# Mutating a nanobody against holo-[acyl-carrier-protein] synthase

The target is bacterial holo-[acyl-carrier-protein] synthase.

Target sequence: MIEAVGVDIADVERIRKALDRWGDRFVERTFSRRESEYCRKHRDEAVRFAARFAAKEAFVKCMGSARGIPWNEIELVNDRSGKPRIELSETIRAKLQSRKVRRVHVSVSHTAHHAVAFVVFET

Starting nanobody, numbered sequentially along its chain: QVQLQESGGGLVQAGGSLRLSCAASGTLFGIVPMGWYRQAPGKERELVAGILDEELTEYADSVKSRFTISRDNAKNTVYLQMNSLKPEDTAVYYCAAERVSKPDLAYWGQGTQVTVSS

The predicted pose of the binder on its target:
């Protein structure tokens, strides 16, 4: 059963400007080390960062509040087939269990200018 | 439904100091940089100082070392300490909060006048 749905669109140029303006401190507060290492292997890292940012925003919309949720503990990772998945810290996972959410689904797409993410909480 | 309320503006002599405050009410999702902008008569609005968290800051070159931005996240309040004020600092000062990934979703206060007499 669907418990919540969240969608978000991130502007790649805005993300690029944030990366340029705030540097590594923005990255460390917003993305896990695994995420940032993956994004920086790509020629246009801003697109990859934007996709992860959109996924985190969509996840937070499913939660209904951003308070007390460390953004770098919501990870967008690819499995071996390249399919995106959300991985969560134990603390965030416990919050989902209290809502009886058993699965989190994510889909991501992007252009050079925008990234979109769609998140579903399933009981 | 975020509202920003500036205070602390006024008239001050050159060399003086003012402290501006910007209180935010409502709910903001995500990472929300905040900042102070100013607009002098006949000029475009310009960034004065920005803050991402309590310690990650930036400043326009014209105000470096004289102005200090700070943020109290518990109170959702941003401050601008303005020292060694010059007549060139005369402007309406606006508080702004922006969402990192969205170009069209910035919130602005109504502004507070700062006038520096020579």
């Amino acid at each position: 059963m669907i418990e919540a749905v969240g969608v978000d669109i991130a502007d790649v140029e805005r993300i690029r400007k944030a990366l340029d303006r705030w540097g590594d401190r923005f990255v460390e507060r917003t993305f896990s080390r695994r995420e940032s290492e993956y994004c920086r292997k790509h020629r246009d890292e801003a697109v990859r960062f934007a996709a992860r940012f959109a996924a985190k925003e969509a996840f937070v919309k499913c939660m209904g509040s951003a308070r007390g949720i460390p953004w770098n503990e919501i990870e967008l990772v690819n499995d071996r087939s390249g399919k995106p998945r959300i991985e969560l810290s134990e603390t965030i996972r416990a919050k989902l269990q209290s809502r009886k959410v058993r699965r989190v689904h994510v889909s991501v797409s992007h252009t050079a200018h925008h990234a979109v993410a769609f998140v579903v909480f399933e009981t | 439904q975020v509202q920003l309320q500036e205070s602390g503006g006024g008239l001050v002599q050159a060399g003086g100091s003012l402290r501006l405050s910007c209180a935010a009410s409502g709910t903001l999702f995500g990472i929300v940089p905040m900042g102070w902008y100013r607009q002098a008569p006949g000029k475009e609005r310009e960034l004065v100082a920005g803050i991402l968290d309590e310690e990650l800051t930036e400043y326009a070159d014209s105000v470096k070392s004289r102005f200090t931005i700070s943020r109290d996240n518990a109170k959702n309040t941003v401050y601008l300490q303005m020292n060694s004020l010059k007549p060139e600092d005369t402007a309406v000062y606006y508080c702004a909060a922006e969402r990192v990934s969205k170009p069209d979703l910035a919130y602005w206060g109504q502004g507070t006048q700062v006038t520096v007499s020579s």

All structures and binding changes here are computed predictions, not measurements.

## 1. Positions 51 and 53

Would I to W at position 51 and D to W at position 53 be a step backward for this binder?

Prediction: Yes, binding worsens sharply.

In CDR2, the binder's I51 grazes target W22, while its D53 forms salt bridges with target R25 and R29. The variant has no reliable modelled placement, perhaps because the bulky rings crowd the loop. The starting design remains the current lead.

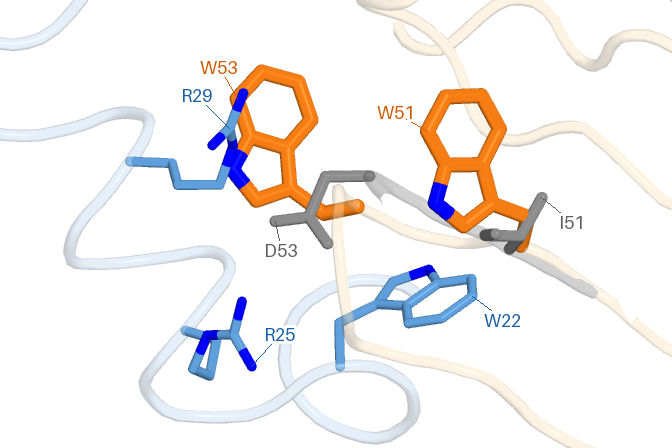
Binder I to W at 51 and D to W at 53, overlaid on the earlier pose near target W22, R25 and R29, with old side chains gray, new ones orange and target residues blue. In every panel, a dashed line is a polar contact in that particular model; some don't hold up in repeat predictions, and the text doesn't count them.

## 2. Positions 31 and 101

What would you expect I to L at position 31 and S to N at position 101 to do to binding strength?

Prediction: Probably weaken it.

The binder's I31, in CDR1, rests against target T30. Its S101, in CDR3, fits against target A10 and F53 and shares a backbone hydrogen bond with D11. Asparagine may be too large there, but the variant's pose is uncertain and either mutation could be responsible. Both are dropped.

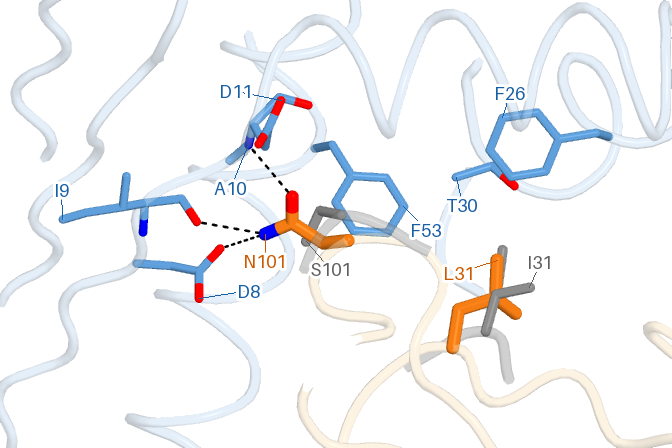
Binder I to L at 31 and S to N at 101, near target A10, D11, T30 and F53.

## 3. Positions 33 and 58

If I introduce P to E at position 33 and E to D at position 58, does binding go down?

Prediction: No, it goes up.

The binder's P33 only brushes target W22. E33 lies against that ring, hydrogen-bonds to it and forms salt bridges with target R14 and R21. Binder D58 keeps its predecessor's salt bridge to R21 and adds contact with W22, although binder E98 loses R21. Acids seem well suited to this arginine-rich helix, and the pair becomes the current lead.

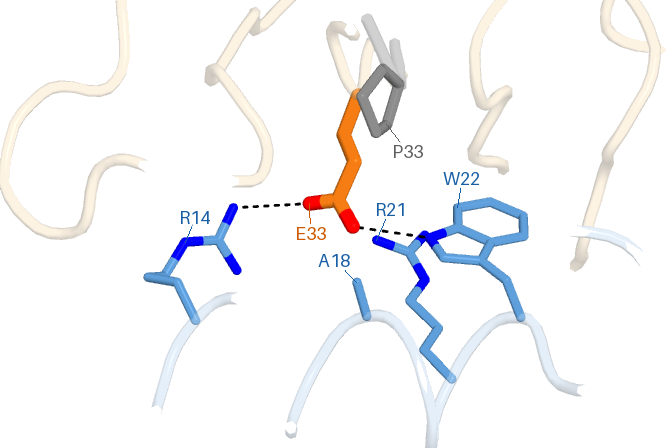
Binder P to E at 33, with target R14, A18, R21 and W22.

## 4. Positions 33 and 58

Do E to Y at position 33 and D to Y at position 58 compromise recognition of the target?

Prediction: Yes, recognition is compromised.

Both tyrosines touch target W22, and binder Y33 hydrogen-bonds to target R21. However, these positions lose their salt bridges, and binder L52 loses W22. Neutral rings appear to be a poor substitute for charge here, so the acids stay.

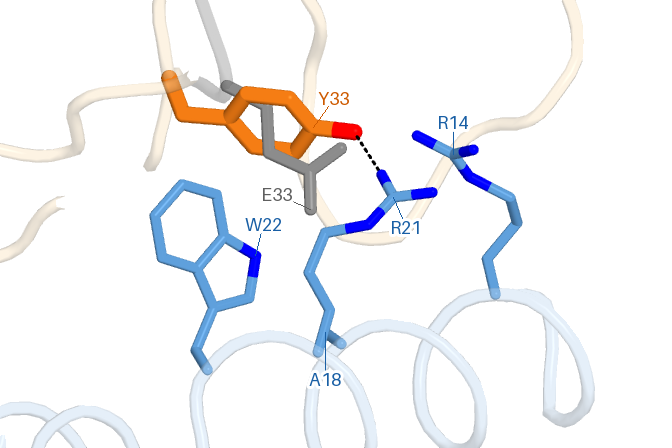
Binder E to Y at 33, with target R14, A18, R21 and W22.

## 5. Positions 56 and 57

Is the variant with L to W at position 56 and T to V at position 57 better, worse or the same as the current lead?

Prediction: Much worse.

The binder's L56 nestles among target W22, R25, F26 and R29, while its T57 sits at the fringe. No convincing complex emerges for the variant. Tryptophan may overfill leucine's space, though valine could contribute. Neither is kept.

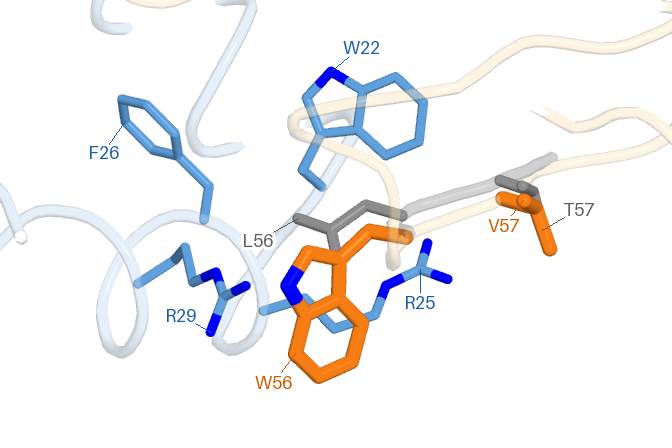
Binder L to W at 56 and T to V at 57, with target W22, R25, F26 and R29.

## 6. Positions 57 and 58

Would T to I at position 57 and D to T at position 58 be a step backward?

Prediction: Yes, binding worsens.

Binder I57 remains peripheral, and T58 cannot replace aspartate's salt bridge to target R21. Binder E33 also loses target R14, while binder E55 gains a salt bridge to target R25. Removing the charge at 58 is a plausible cause, and the current lead stands.

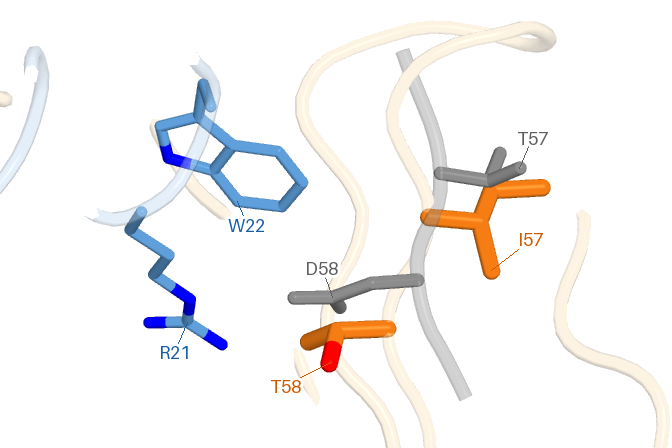
Binder T to I at 57 and D to T at 58, with target R21 and W22.

## 7. Positions 56 and 103

What should L to I at position 56 and P to S at position 103 do to binding strength?

Prediction: Probably strengthen it.

Binder I56 keeps target W22 and R25 but lets go of F26 and R29. In CDR3, S103 trades proline's contact with target D11 and R14 for a hydrogen bond to D11. Binder V100 gains target F26 while losing a backbone hydrogen bond to R14. A polar partner may suit D11, though the credit cannot be divided. Both mutations enter the current lead.

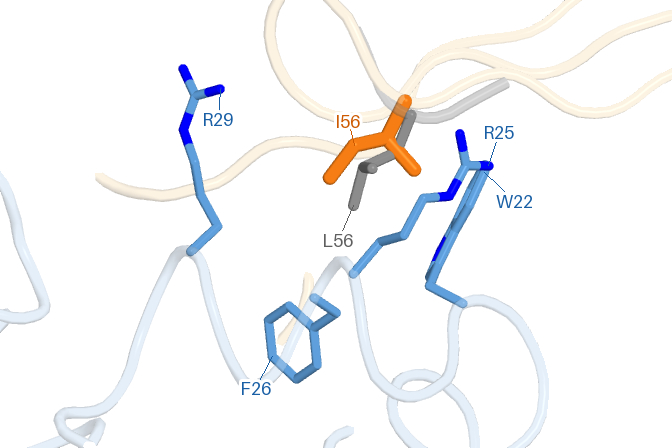
Binder L to I at 56, with target W22, R25, F26 and R29.

## 8. Position 99

If I introduce R to Y at position 99, does binding go down?

Prediction: No, it holds about steady.

The binder's R99 hydrogen-bonds to target R14 through the backbone, and Y99 does the same, which may explain the tolerance. Binder S101 gains a hydrogen bond to target E57 without clear benefit. R99 stays.

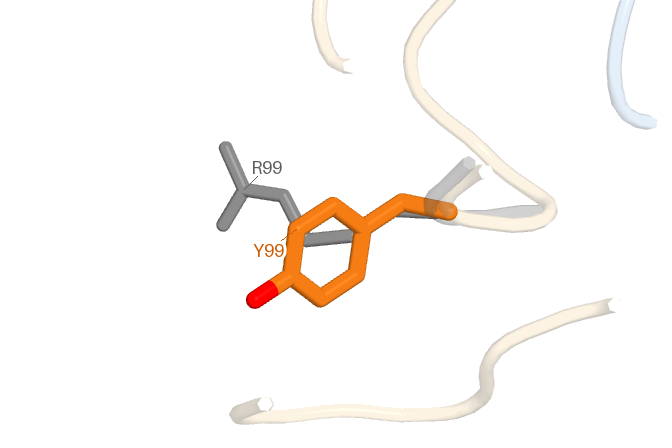
Binder R to Y at 99, with no target residue close enough to draw.

## 9. Positions 33 and 56

Do E to Y at position 33 and I to D at position 56 compromise recognition?

Prediction: Yes, severely.

The binder gives up the acid that pairs with target R14 and R21, along with the hydrophobic side chain against target W22 and R25. The variant cannot be placed with confidence. Variant 4 also carries Y33 and suffers less, hinting that aspartate fits poorly at 56 despite the nearby arginines. Both mutations are discarded.

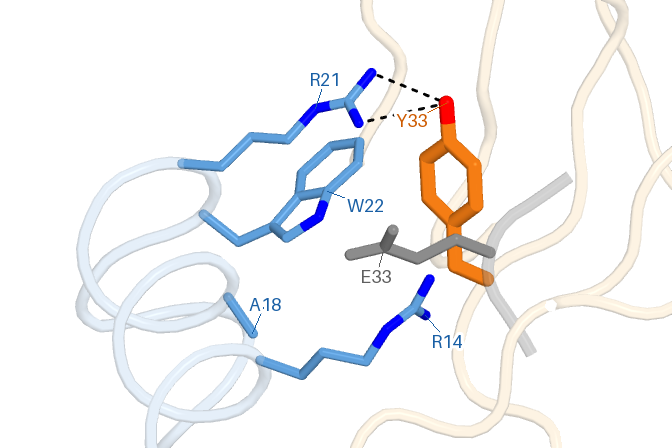
Binder E to Y at 33, with target R14, A18, R21 and W22.

## 10. Position 56

Does the variant with I to P at position 56 bind better, worse or the same as the current lead?

Prediction: Far worse.

Isoleucine's contact with target W22 and R25 gives way to an unresolved pose. Proline has less reach and restricts the backbone, so it may both remove packing and distort CDR2. I56 stays.

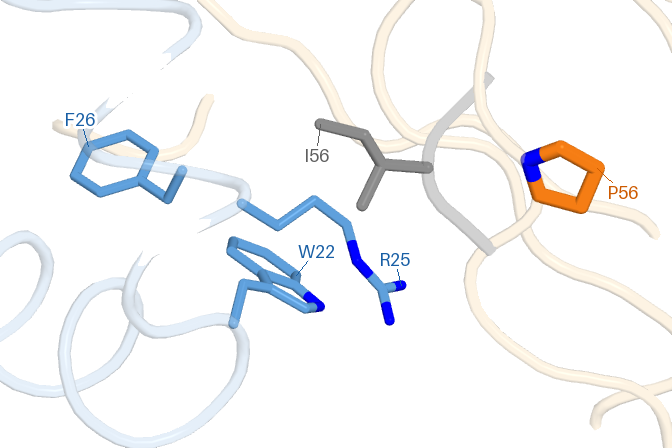
Binder I to P at 56, with target W22, R25 and F26.

## 11. Positions 99 and 103

Would R to Y at position 99 and S to T at position 103 be a step backward?

Prediction: No, more like standing still.

Binder Y99 again preserves the backbone hydrogen bond to target R14. T103, which has a hydroxyl like serine, keeps the hydrogen bond to target D11. The chemistry is largely conserved, and the current lead is unchanged.

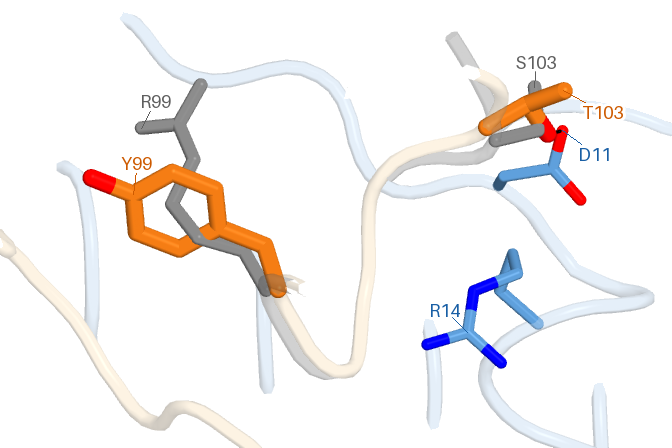
Binder R to Y at 99 and S to T at 103, with target D11 and R14.

## 12. Position 53

What would you expect D to N at position 53 to do to binding?

Prediction: Probably very little.

The binder's D53 forms a salt bridge with target R29, whereas N53 makes no lasting contact. That bridge seems dispensable, suggesting that variant 1 suffers more from bulk than from lost charge. With no clear gain, D53 stays.

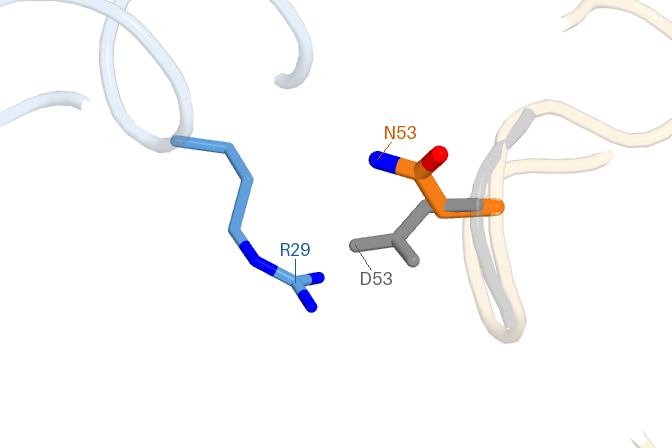
Binder D to N at 53, with target R29.

## 13. Position 52

If I introduce L to S at position 52, does binding go down?

Prediction: Yes, it drops steeply.

The binder's L52 sits against the aromatic rings of target W22 and F26. Small, polar serine probably leaves that hydrophobic patch uncovered, and no dependable pose is found. L52 is retained.

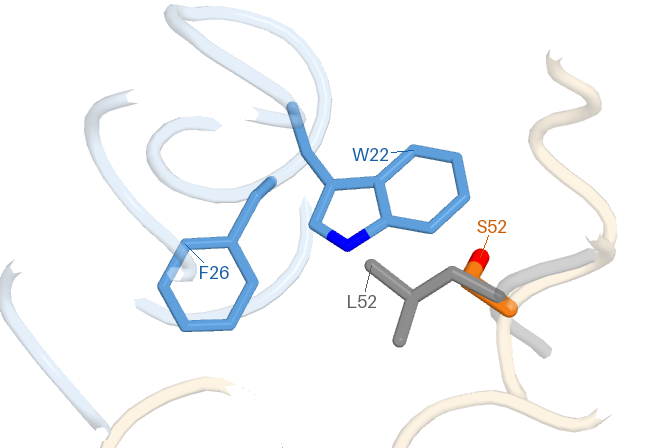
Binder L to S at 52, overlaid on the earlier pose with target W22 and F26.

## 14. Position 101

Does S to G at position 101 compromise recognition?

Prediction: No, recognition improves.

Binder G101 sheds serine's contacts with target A10, I15 and F53 but keeps the backbone hydrogen bond to D11. Binder D104 gains a backbone hydrogen bond to target R14, while binder E33 loses its polar links to R14 and W22. The contacts alone do not explain the gain, but glycine may let CDR3 settle with less strain. This becomes the current lead.

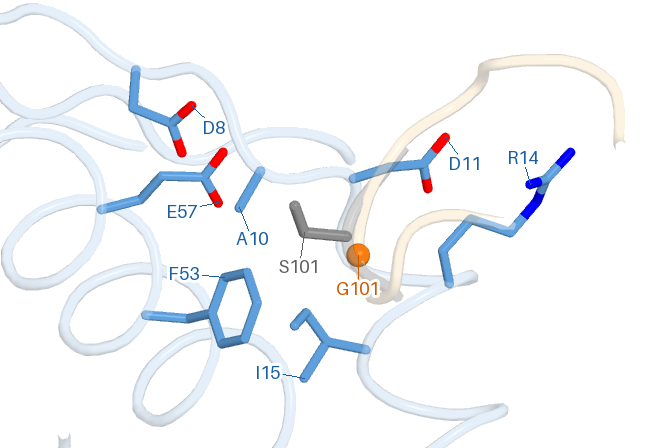
Binder S to G at 101, with target A10, D11, R14, I15 and F53.

## 15. Positions 56 and 101

Is the variant with I to L at position 56 and G to S at position 101 better, worse or the same as the current lead?

Prediction: Worse.

Binder L56 touches target F26 in place of R29. S101 regains target A10, I15 and F53 and hydrogen-bonds to E57, but binder D104 loses target R14. The result fits the preference for glycine in variant 14, though leucine may contribute. I56 and G101 stay.

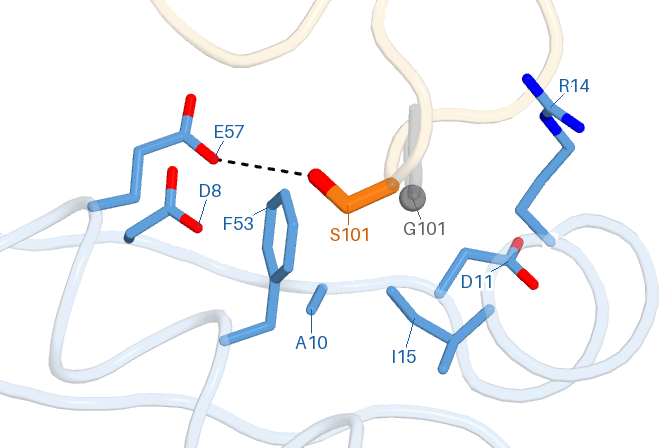
Binder G to S at 101, with target A10, D11, I15, F53 and E57.

## 16. Position 104

Would D to E at position 104 be a step backward?

Prediction: No, a step forward.

The binder's E104 keeps the same charge and the same backbone hydrogen bond to target R14. The contacts offer no explanation for the improvement. The mutation is kept.

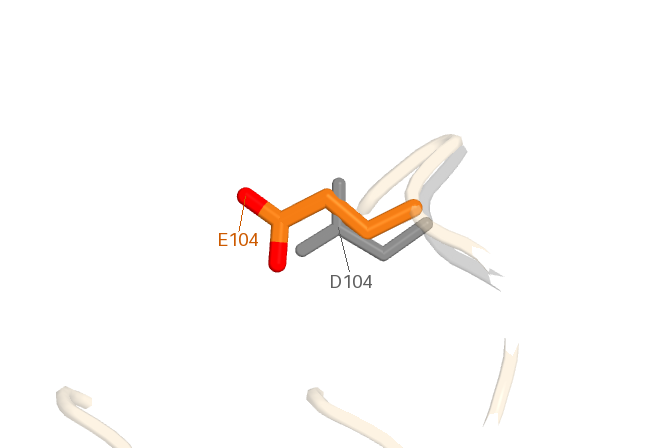
Binder D to E at 104, with no target residue close enough to draw.

## The final design

Variant 16 is the best overall, predicted to bind far better than the start, with a confidently modelled interface. It carries E33, I56, D58, G101, S103 and E104.

Final sequence: QVQLQESGGGLVQAGGSLRLSCAASGTLFGIVEMGWYRQAPGKERELVAGILDEEITDYADSVKSRFTISRDNAKNTVYLQMNSLKPEDTAVYYCAAERVGKSELAYWGQGTQVTVSS

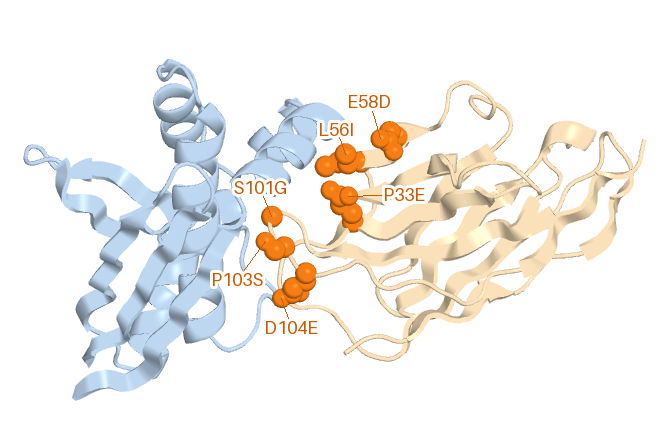
The final complex, with the target pale blue, the binder pale orange and mutated side chains as orange spheres.

## What this target wants

The predictions favor hydrophobic cover for target W22 and F26, supplied by binder L52 and I56, with V100 reaching target F26 and F53. They also favor acids at binder positions 33 and 58, facing target R21, although these are only tested alongside other changes. The charge at binder position 53 appears optional.

Along target D8 to D11, the preferred CDR3 has glycine at 101 and a small hydroxyl side chain at 103. Binder K102, never mutated, pairs with target D8 and E57. Glutamate is favored over aspartate at binder position 104, while 99 tolerates arginine or tyrosine.

In the binder, the predictions argue most directly against serine at 52 and proline at 56. Paired mutations also caution against tryptophan in CDR2, aspartate at 56, asparagine at 101 and neutral replacements for the acids at 33 and 58.